# Stepwise changes to an antibody Fv modelled against PqqD

The starting design was an antibody Fv positioned against the pyrroloquinoline quinone biosynthesis protein PqqD, from the Terrabacteria group. All structures and binding effects described here are model predictions, and experiments might show otherwise.

Target: MGWTRSSTPRLARGVRLRWDPGRGRHLLLLPERVVVLNETAGAILELCDGERPVSDVVREMEARYGARGIESDVLEFLERMNEEGWIT

Starting design: VH: QVQLQESGPGLVKPSETLSLTCTVSGYSVDVFIQLNWIRQPFGKGLEWMGYIKTSGSTNFNPSLKNRVTISRDTSKNQFSLKLSSVTAADTAVYYCARAELTGYFAYWGQGTTVTVSS VL: DIQMTQSPSSLSASVGDRVTITCRASQDIGNYLNWYQQKPGKAPKLLIYYASTLQSGVPSRFSGSGSGTDYTFTISSLQPEDIATYFCQQSYSAPYTFGGGTKLEIK

Modelled complex:
């Protein structure tokens, strides 16, 4: 809600990110269930450390995946995660 | 893991509308998803037909000039292709494909053959 | 539309050979160039994206290089299972376009 380039997202309390080598995917561990993430969703949430601004998350994702112009997609994703209560 | 599967009639009469559905399974949370239709006439190259994003926004190959519609039904994890006014030139294998970023296709369905014939 | 010219259209090589396939774009595509392998009766499989980045699970004998308009795909030591058709594809701008393919055979 109101996410900007300078926001510093982090996982909410009680939410953990775990790498599952069997699936080759990150899992989001919630109090009552487990959610499987696609590769890029896992990569974004791995970068959400409470210190890194969204602009740096975008830069890292663009470099890693050879992409451009993804800022609005990242902000939209973070808004969805915030609406679920999974990031702050 | 992401899986895609095309379904629909294998035979379509000229001048009618080709209609295919792709069922997508896999992850419960995702980002950067483009859901694409790509076709390949037998023994020939690949042609990108268009995509739909999770936002609902679409982009279609201009070479198909208003004959293509792509839509999705998020409640069924499905997206569809309609190609109007088909001719024999539209005979091809049709693939659905998923990009997790712009424009490169990491996940493909197995393909379904559509023949346009009387 | 960005035209992708791929050469050669067919190629015959022996196991262990170094194989090189080229792809030229009609304009600068900024390394937004991808390579696919397609075996008969199967969907294409992504091998390389962003000119040179190997997709997860792809053997290291496959590589890509190039910039601007000229791109190269290399198999460093051809294996029998590498018999396939190879396609380049630009992802710089829609409509996304593919090269005409290179059919690779073992002699």
């Amino acid at each position: 809600m109101g996410w900007t380039r300078s926001s510093t997202p982090r996982l909410a309390r009680g939410v953990r990110l775990r790498w599952d080598p069997g699936r080759g995917r990150h899992l989001l561990l919630l109090p009552e269930r487990v959610v499987v993430l696609n590769e890029t969703a896992g990569a974004i949430l791995e970068l959400c450390d409470g210190e890194r601004p969204v602009s740096d998350v975008v830069r890292e994702m663009e470099a890693r995946y050879g992409a451009r112009g993804i800022e609005s997609d990242v902000l939209e994703f973070l808004e969805r995660m915030n609406e679920e209560g999974w990031i702050t | 893991q992401v899986q895609l599967q095309e379904s629909g009639p294998g035979l379509v009469k000229p001048s009618e509308t080709l209609s295919l559905t792709c069922t997508v399974s896999g992850y419960s949370v995702d980002v950067f998803i483009q859901l694409n239709w790509i076709r390949q006439p037998f023994g020939k190259g690949l042609e990108w037909m268009g995509y739909i994003k999770t936002s609902g926004s679409t982009n279609f190959n201009p070479s198909l000039k208003n004959r293509v519609t792509i839509s999705r039904d998020t409640s069924k994890n499905q997206f569809s292709l309609k190609l109007s006014s088909v001719t024999a030139a539209d005979t091809a294998v049709y693939y659905c494909a998923r990009a997790e970023l712009t424009g490169y296709f990491a996940y493909w369905g197995q393909g379904t053959t559509v023949t346009v014939s009387s | 539309d960005i035209q992708m010219t791929q050469s050669p259209s067919s190629l015959s090589a022996s196991v262990g050979d170094r194989v090189t396939i080229t792809c030229r774009a009609s304009q600068d595509i900024g390394n937004y160039l991808n390579w696919y392998q397609q075996k008969p009766g199967k969907a294409p499989k992504l091998l390389i994206y962003y000119a040179s980045t190997l997709q997860s699970g792809v053997p290291s004998r496959f590589s890509g290089s190039g910039s601007g308009t000229d791109y190269t795909f290399t198999i460093s030591s051809l294996q029998p299972e590498d018999i396939a058709t190879y396609f380049c594809q630009q992802s710089y701008s829609a409509p996304y376009t593919f090269g005409g393919g290179t059919k690779l055979e073992i002699k």

Numbering is sequential along each chain. Binder residues are marked heavy or light, and unmarked residues belong to the target.

Heavy CDR1 made most of the contacts. Heavy V29 lay against the target's V35, L37 and W86 and paired backbones with N38, while heavy V31 and F32 covered a largely hydrophobic patch around I44. Heavy L101 and light Y32, Y50 and Y92 met the target between Y65 and R68.

## 1. Heavy F32E

This swap replaced a ring that contacted T40, I44, I70, D73 and V74. Under this variant, the predicted interaction was essentially unaffected. The glutamate kept only its contact with the similarly charged D73, so the contacts did not explain why it was tolerated.

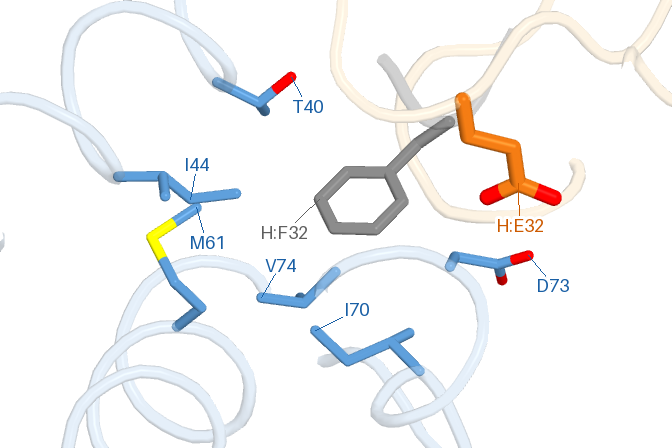
Heavy F32E, with the old side chain gray, the new one orange, and target residues including I44, I70 and D73 blue. The close-ups each come from a single predicted structure, whose polar contacts are dashed; the text follows the consensus of the predictions, so the two can differ.

## 2. Heavy V29I and Y104E

Heavy V29 rested on V35, L37 and W86, whereas heavy Y104 only grazed Y65. As a result of the two swaps, predicted affinity fell. The Fv could not be placed reliably, and neither swap could be singled out as the cause.

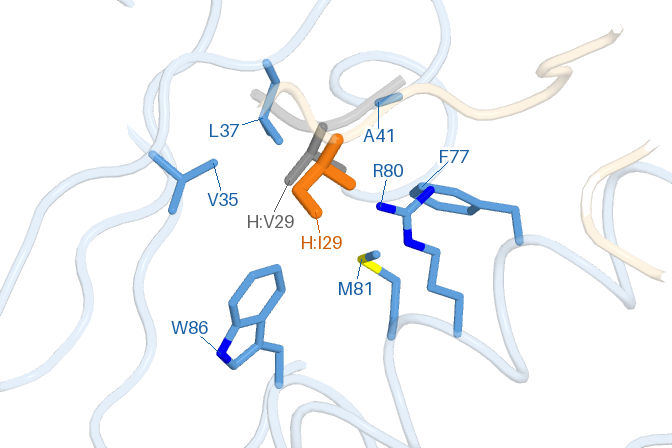
Heavy V29I with target V35, L37 and W86.

## 3. Heavy I33Y

Heavy I33 had marginal contact with N38. When tyrosine was introduced into the baseline, modelled binding declined. No dependable bound arrangement emerged, though a bulky ring may have disturbed heavy CDR1.

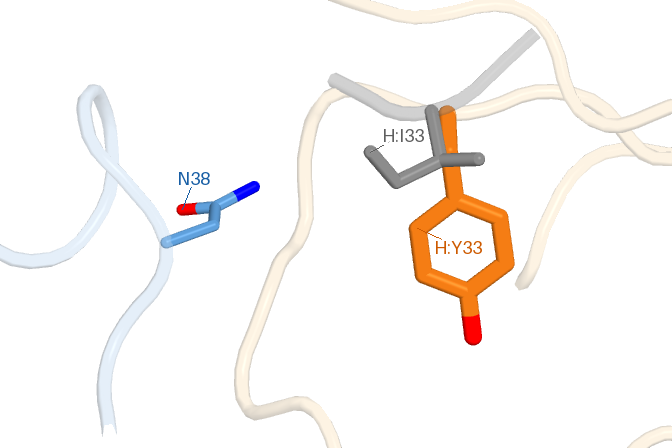
Heavy I33Y with target N38.

## 4. Heavy V31M and F32K

Heavy V31 contacted T40, A41, I44 and F77, next to heavy F32 on the hydrophobic patch. The doubly swapped form was predicted to grip about as tightly as the baseline. The methionine extended to I70 and V74, and the lysine formed a salt bridge with D73. Methionine may have covered surface that the ring had vacated.

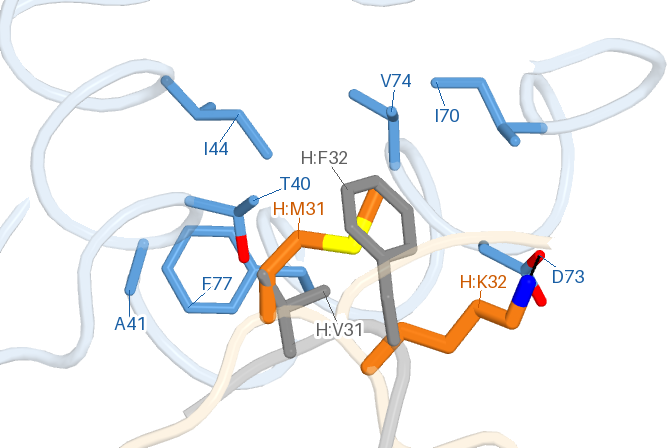
Heavy V31M and F32K with target I44, I70, D73 and F77.

## 5. Light Y50A

Light Y50 leaned on G66. With alanine there, the computed interaction was largely unaffected. Only a faint contact with G66 remained, suggesting that the ring had contributed little.

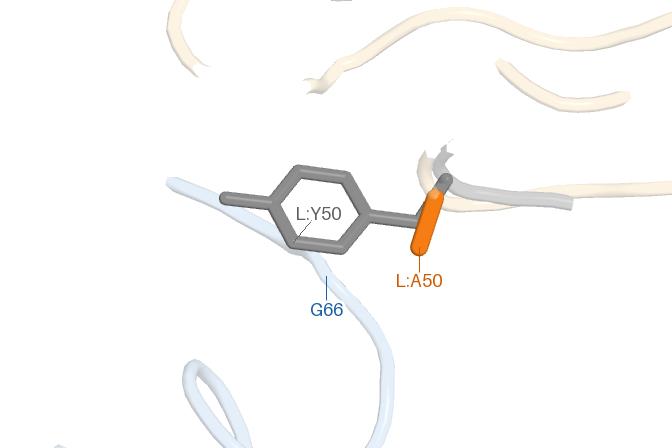
Light Y50A with target G66.

## 6. Light Y49H

The framework residue light Y49 just reached Y65. Predicted affinity was neither gained nor lost through the swap to histidine. The new ring was equally peripheral, which probably explained the indifference.

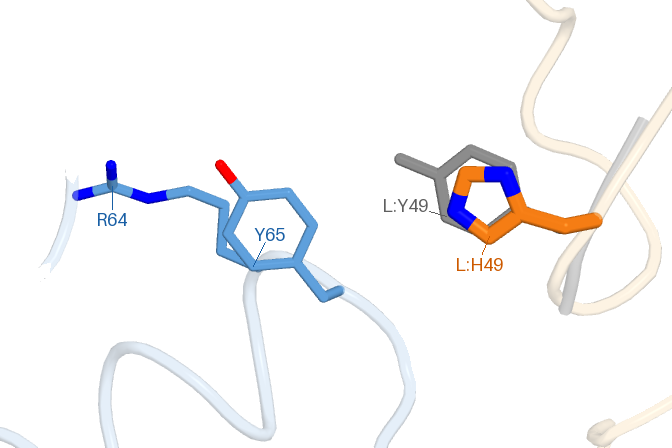
Light Y49H with target R64 and Y65.

## 7. Heavy V31A

Besides touching T40, A41, I44 and F77, heavy V31 hydrogen-bonded to N38 through its backbone. When alanine was introduced, predicted binding improved, and this variant replaced the starting design as the baseline.

Alanine gave up I44 but added a backbone hydrogen bond to T40. Heavy T54 gained a bond to E76, while heavy Y27 and S28 lost theirs to R25 and V36. The smaller side chain may have let the backbone settle against the start of the target helix.

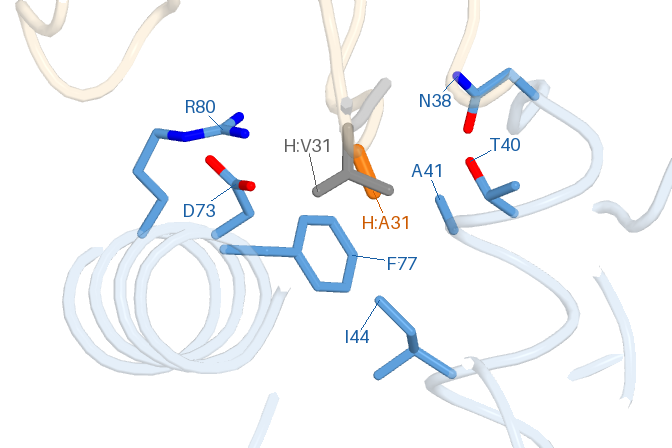
Heavy V31A with target N38, T40, A41 and F77.

## 8. Light S91Y

Light S91 had no consistent contact with the target. The tyrosine form was predicted to grip more tightly and became the baseline. Tyrosine hydrogen-bonded to the backbone of G66, apparently spanning a gap that serine could not. Elsewhere, the heavy A31 backbone gained a bond to R80, and heavy T54 lost its bond to E76.

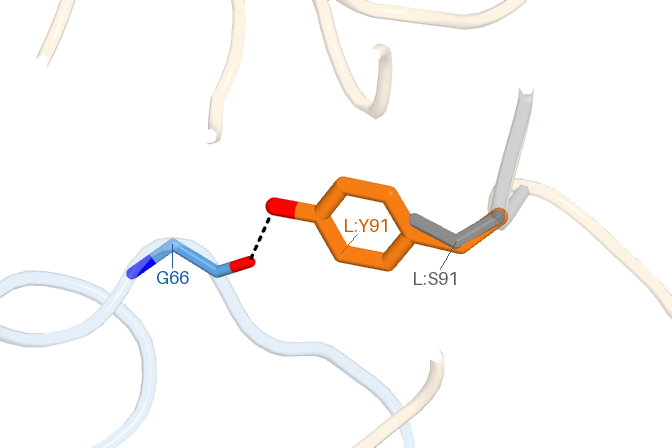
Light S91Y with target G66, the old binder overlaid on the new pose.

## 9. Heavy K53N

In the baseline, heavy K53 formed a salt bridge with D73. Under the asparagine variant, the modelled interaction was disfavoured. The shorter, neutral side chain scarcely reached D73, making the lost charge pair the likely cause.

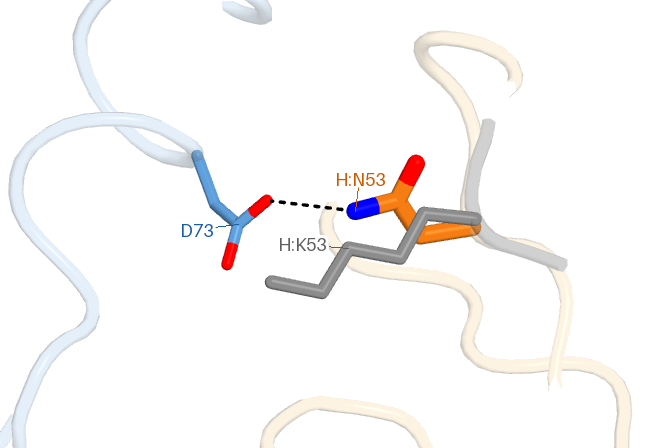
Heavy K53N with target D73.

## 10. Heavy Q34H and light Y96W

Neither original residue engaged the target steadily. As a result of the swaps, predicted affinity rose, and both were carried forward. The histidine lay against D73 and hydrogen-bonded to it, heavy K53 added a salt bridge with E76, and the tryptophan made no lasting target contact. Closer engagement of this acidic helix was a plausible reason, but the step did not separate the two swaps.

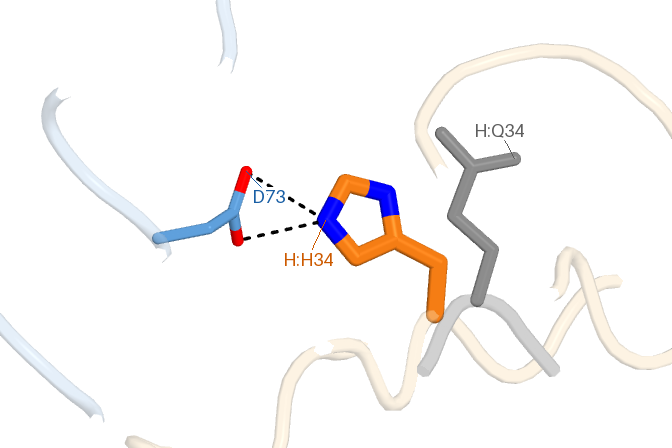
Heavy Q34H with target D73.

## 11. Heavy F32R

Heavy F32 still covered T40, I44, I70, D73 and V74. When arginine was introduced, computed binding declined. It formed a salt bridge with D73 and kept I70, but left T40, I44 and V74. Charged residues had been tolerated here in steps 1 and 4, so that packing may have mattered more with the small heavy A31 alongside.

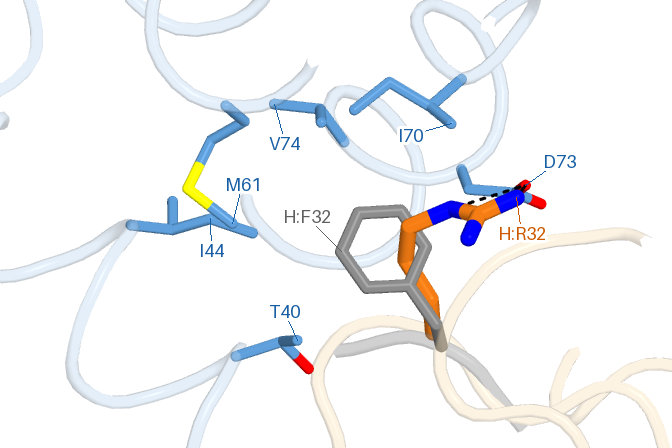
Heavy F32R with target T40, I44, I70 and D73.

## 12. Light Y49M

Light Y49 remained at the fringe of the interface, near Y65. The methionine form was expected to grip about as tightly as the baseline. It merely brushed Y65 and G66, again suggesting a position of little influence.

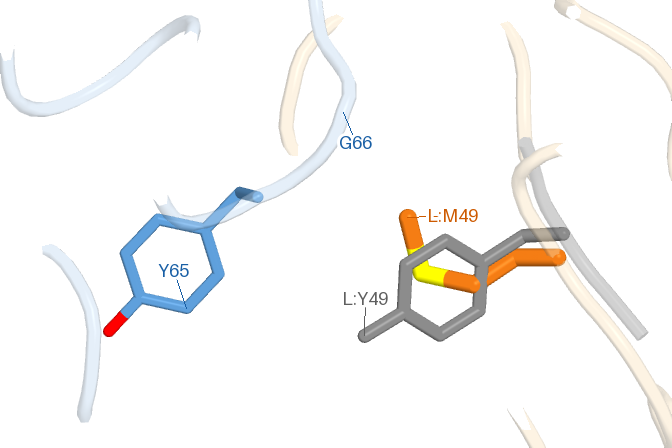
Light Y49M with target Y65 and G66.

## 13. Light Y92R

Light Y92 lay against R68 and hydrogen-bonded to it through its own backbone. Under the arginine variant, the predicted interaction was disfavoured. Both contacts survived, but the neighbouring positive charges probably repelled each other.

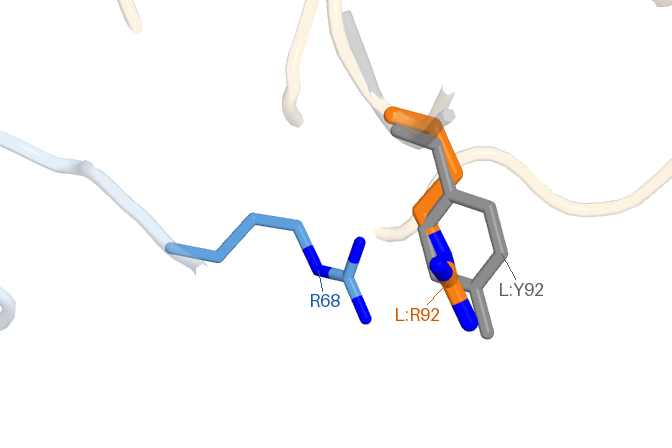
Light Y92R with target R68.

## 14. Light S93D

Light S93 made glancing contact with R68. With aspartate in its place, modelled affinity was neither gained nor lost, and the swap was not kept. A salt bridge formed with R68, perhaps offset by heavy S28, A31 and L101 losing contact with L37, A41 and A67, respectively.

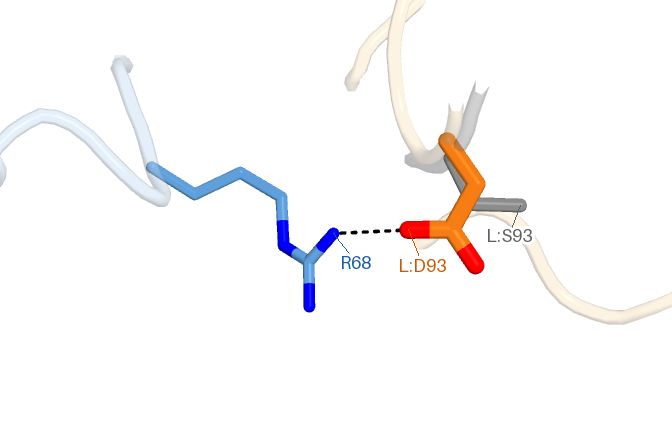
Light S93D with target R68.

## 15. Heavy V29I and light Y91Q

Heavy V29 now touched V35, L37 and M81 and paired backbones with V36 and N38, while light Y91 bonded to G66. When both swaps were introduced, predicted binding declined. Isoleucine reached W86 but lost the V36 pairing, and glutamine failed to bond to G66. Either loss could have contributed.

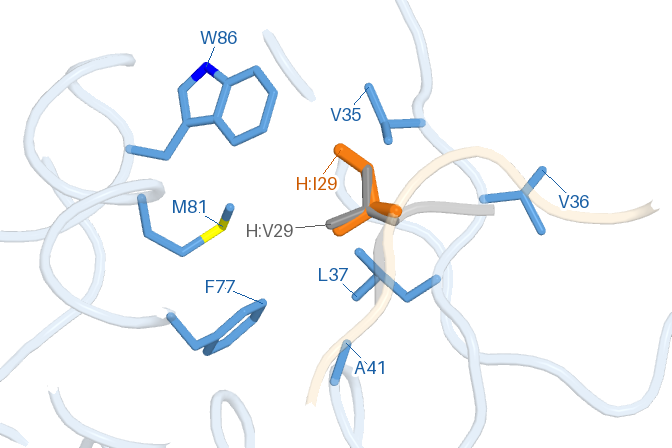
Heavy V29I with target V35, V36, L37, M81 and W86.

## 16. Light Y91T

This step changed only light Y91, the hydrogen-bond partner of the G66 backbone. The threonine form was predicted to grip less tightly. That bond disappeared, as did one from heavy Y104 to the Y65 backbone. Like serine, threonine was probably too short to reach.

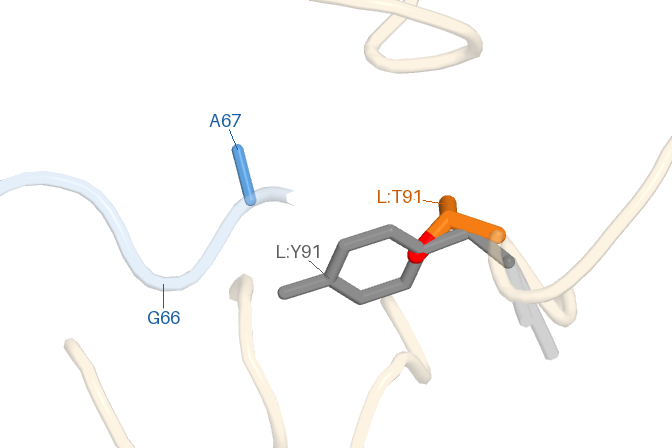
Light Y91T with target G66 and A67.

## 17. Heavy A31L and light Y32Q

Heavy A31 sat against T40, A41 and F77, and light Y32 spanned G66, A67 and R68. As a result of these swaps, predicted affinity fell sharply. Leucine retained only A41 and glutamine only R68, while heavy V29 lost its backbone pairing with V36 and N38. Leucine may have displaced heavy CDR1, but its effect could not be separated from the loss of the light-chain ring.

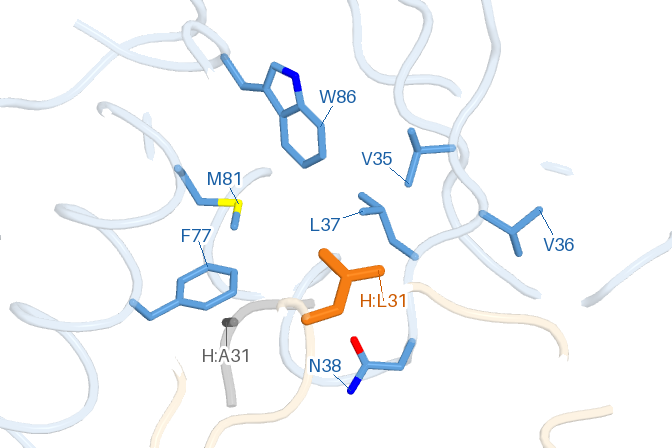
Heavy A31L with target V36, L37, N38 and F77, the old binder overlaid on the new pose.

## 18. Heavy F32M

The baseline's heavy F32 contacted T40, I44, I70, D73 and V74. When methionine was introduced, predicted binding improved, and the swap was kept. Methionine held all these contacts except V74. The heavy A31 backbone exchanged its bond to R80 for bonds to N38 and T40, and heavy V29 regained W86. A flexible, nonpolar side chain probably covered the patch while allowing the loop to settle.

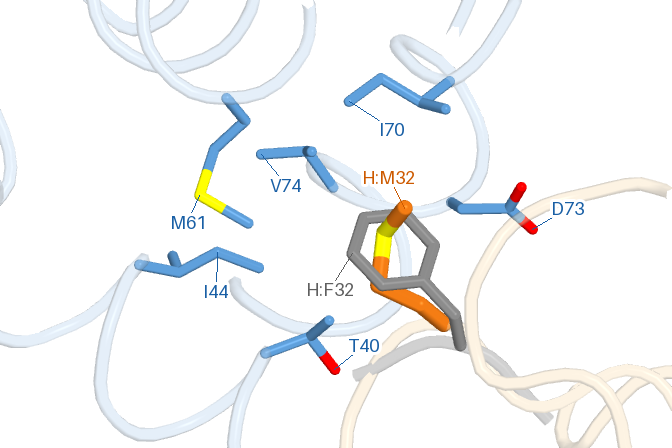
Heavy F32M with target T40, I44, I70 and D73.

## The resulting design and the target's preferences

The best design came from step 18 and carried heavy V31A, F32M and Q34H with light S91Y and Y96W. It was predicted to bind far better than the starting design, and its interface was modelled with confidence.

Final design: VH: QVQLQESGPGLVKPSETLSLTCTVSGYSVDAMIHLNWIRQPFGKGLEWMGYIKTSGSTNFNPSLKNRVTISRDTSKNQFSLKLSSVTAADTAVYYCARAELTGYFAYWGQGTTVTVSS VL: DIQMTQSPSSLSASVGDRVTITCRASQDIGNYLNWYQQKPGKAPKLLIYYASTLQSGVPSRFSGSGSGTDYTFTISSLQPEDIATYFCQQYYSAPWTFGGGTKLEIK

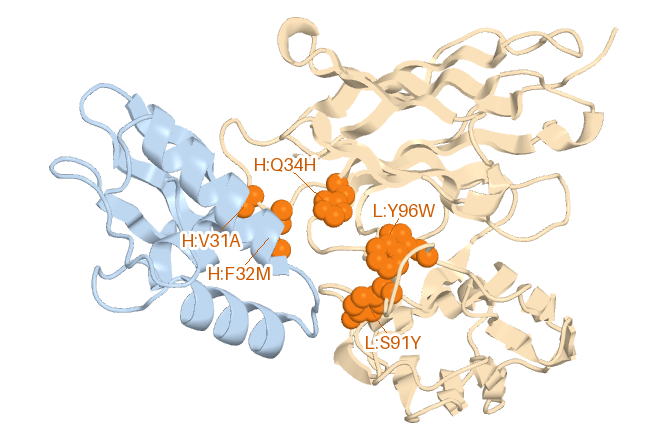
The final complex, with the target pale blue, the binder pale orange, and side chains that differ from the start as orange spheres.

In heavy CDR1, the predictions favoured a backbone lying close to N38 and T40, with a small alanine at heavy 31 and a flexible, nonpolar methionine at heavy 32. Heavy V29 supplied hydrophobic contact with the target strand. The acidic D73 and E76 were suited by a positive charge at heavy 53 and possibly by histidine at heavy 34, which was tested only alongside light W96. At the G66–R68 loop, the favoured design had tyrosines at light 32, 91 and 92, with light Y91 long enough to reach the target backbone. Light 49 and 50 mattered little.

The predictions argued against arginine at heavy 32 or light 92, tyrosine at heavy 33, removing the charge at heavy 53, and shortening light 91. Heavy V29I, heavy A31L and light Y32Q were also suspect, although each was tested only in combination. A new salt bridge was not enough to improve predicted binding when it came with a loss of packing.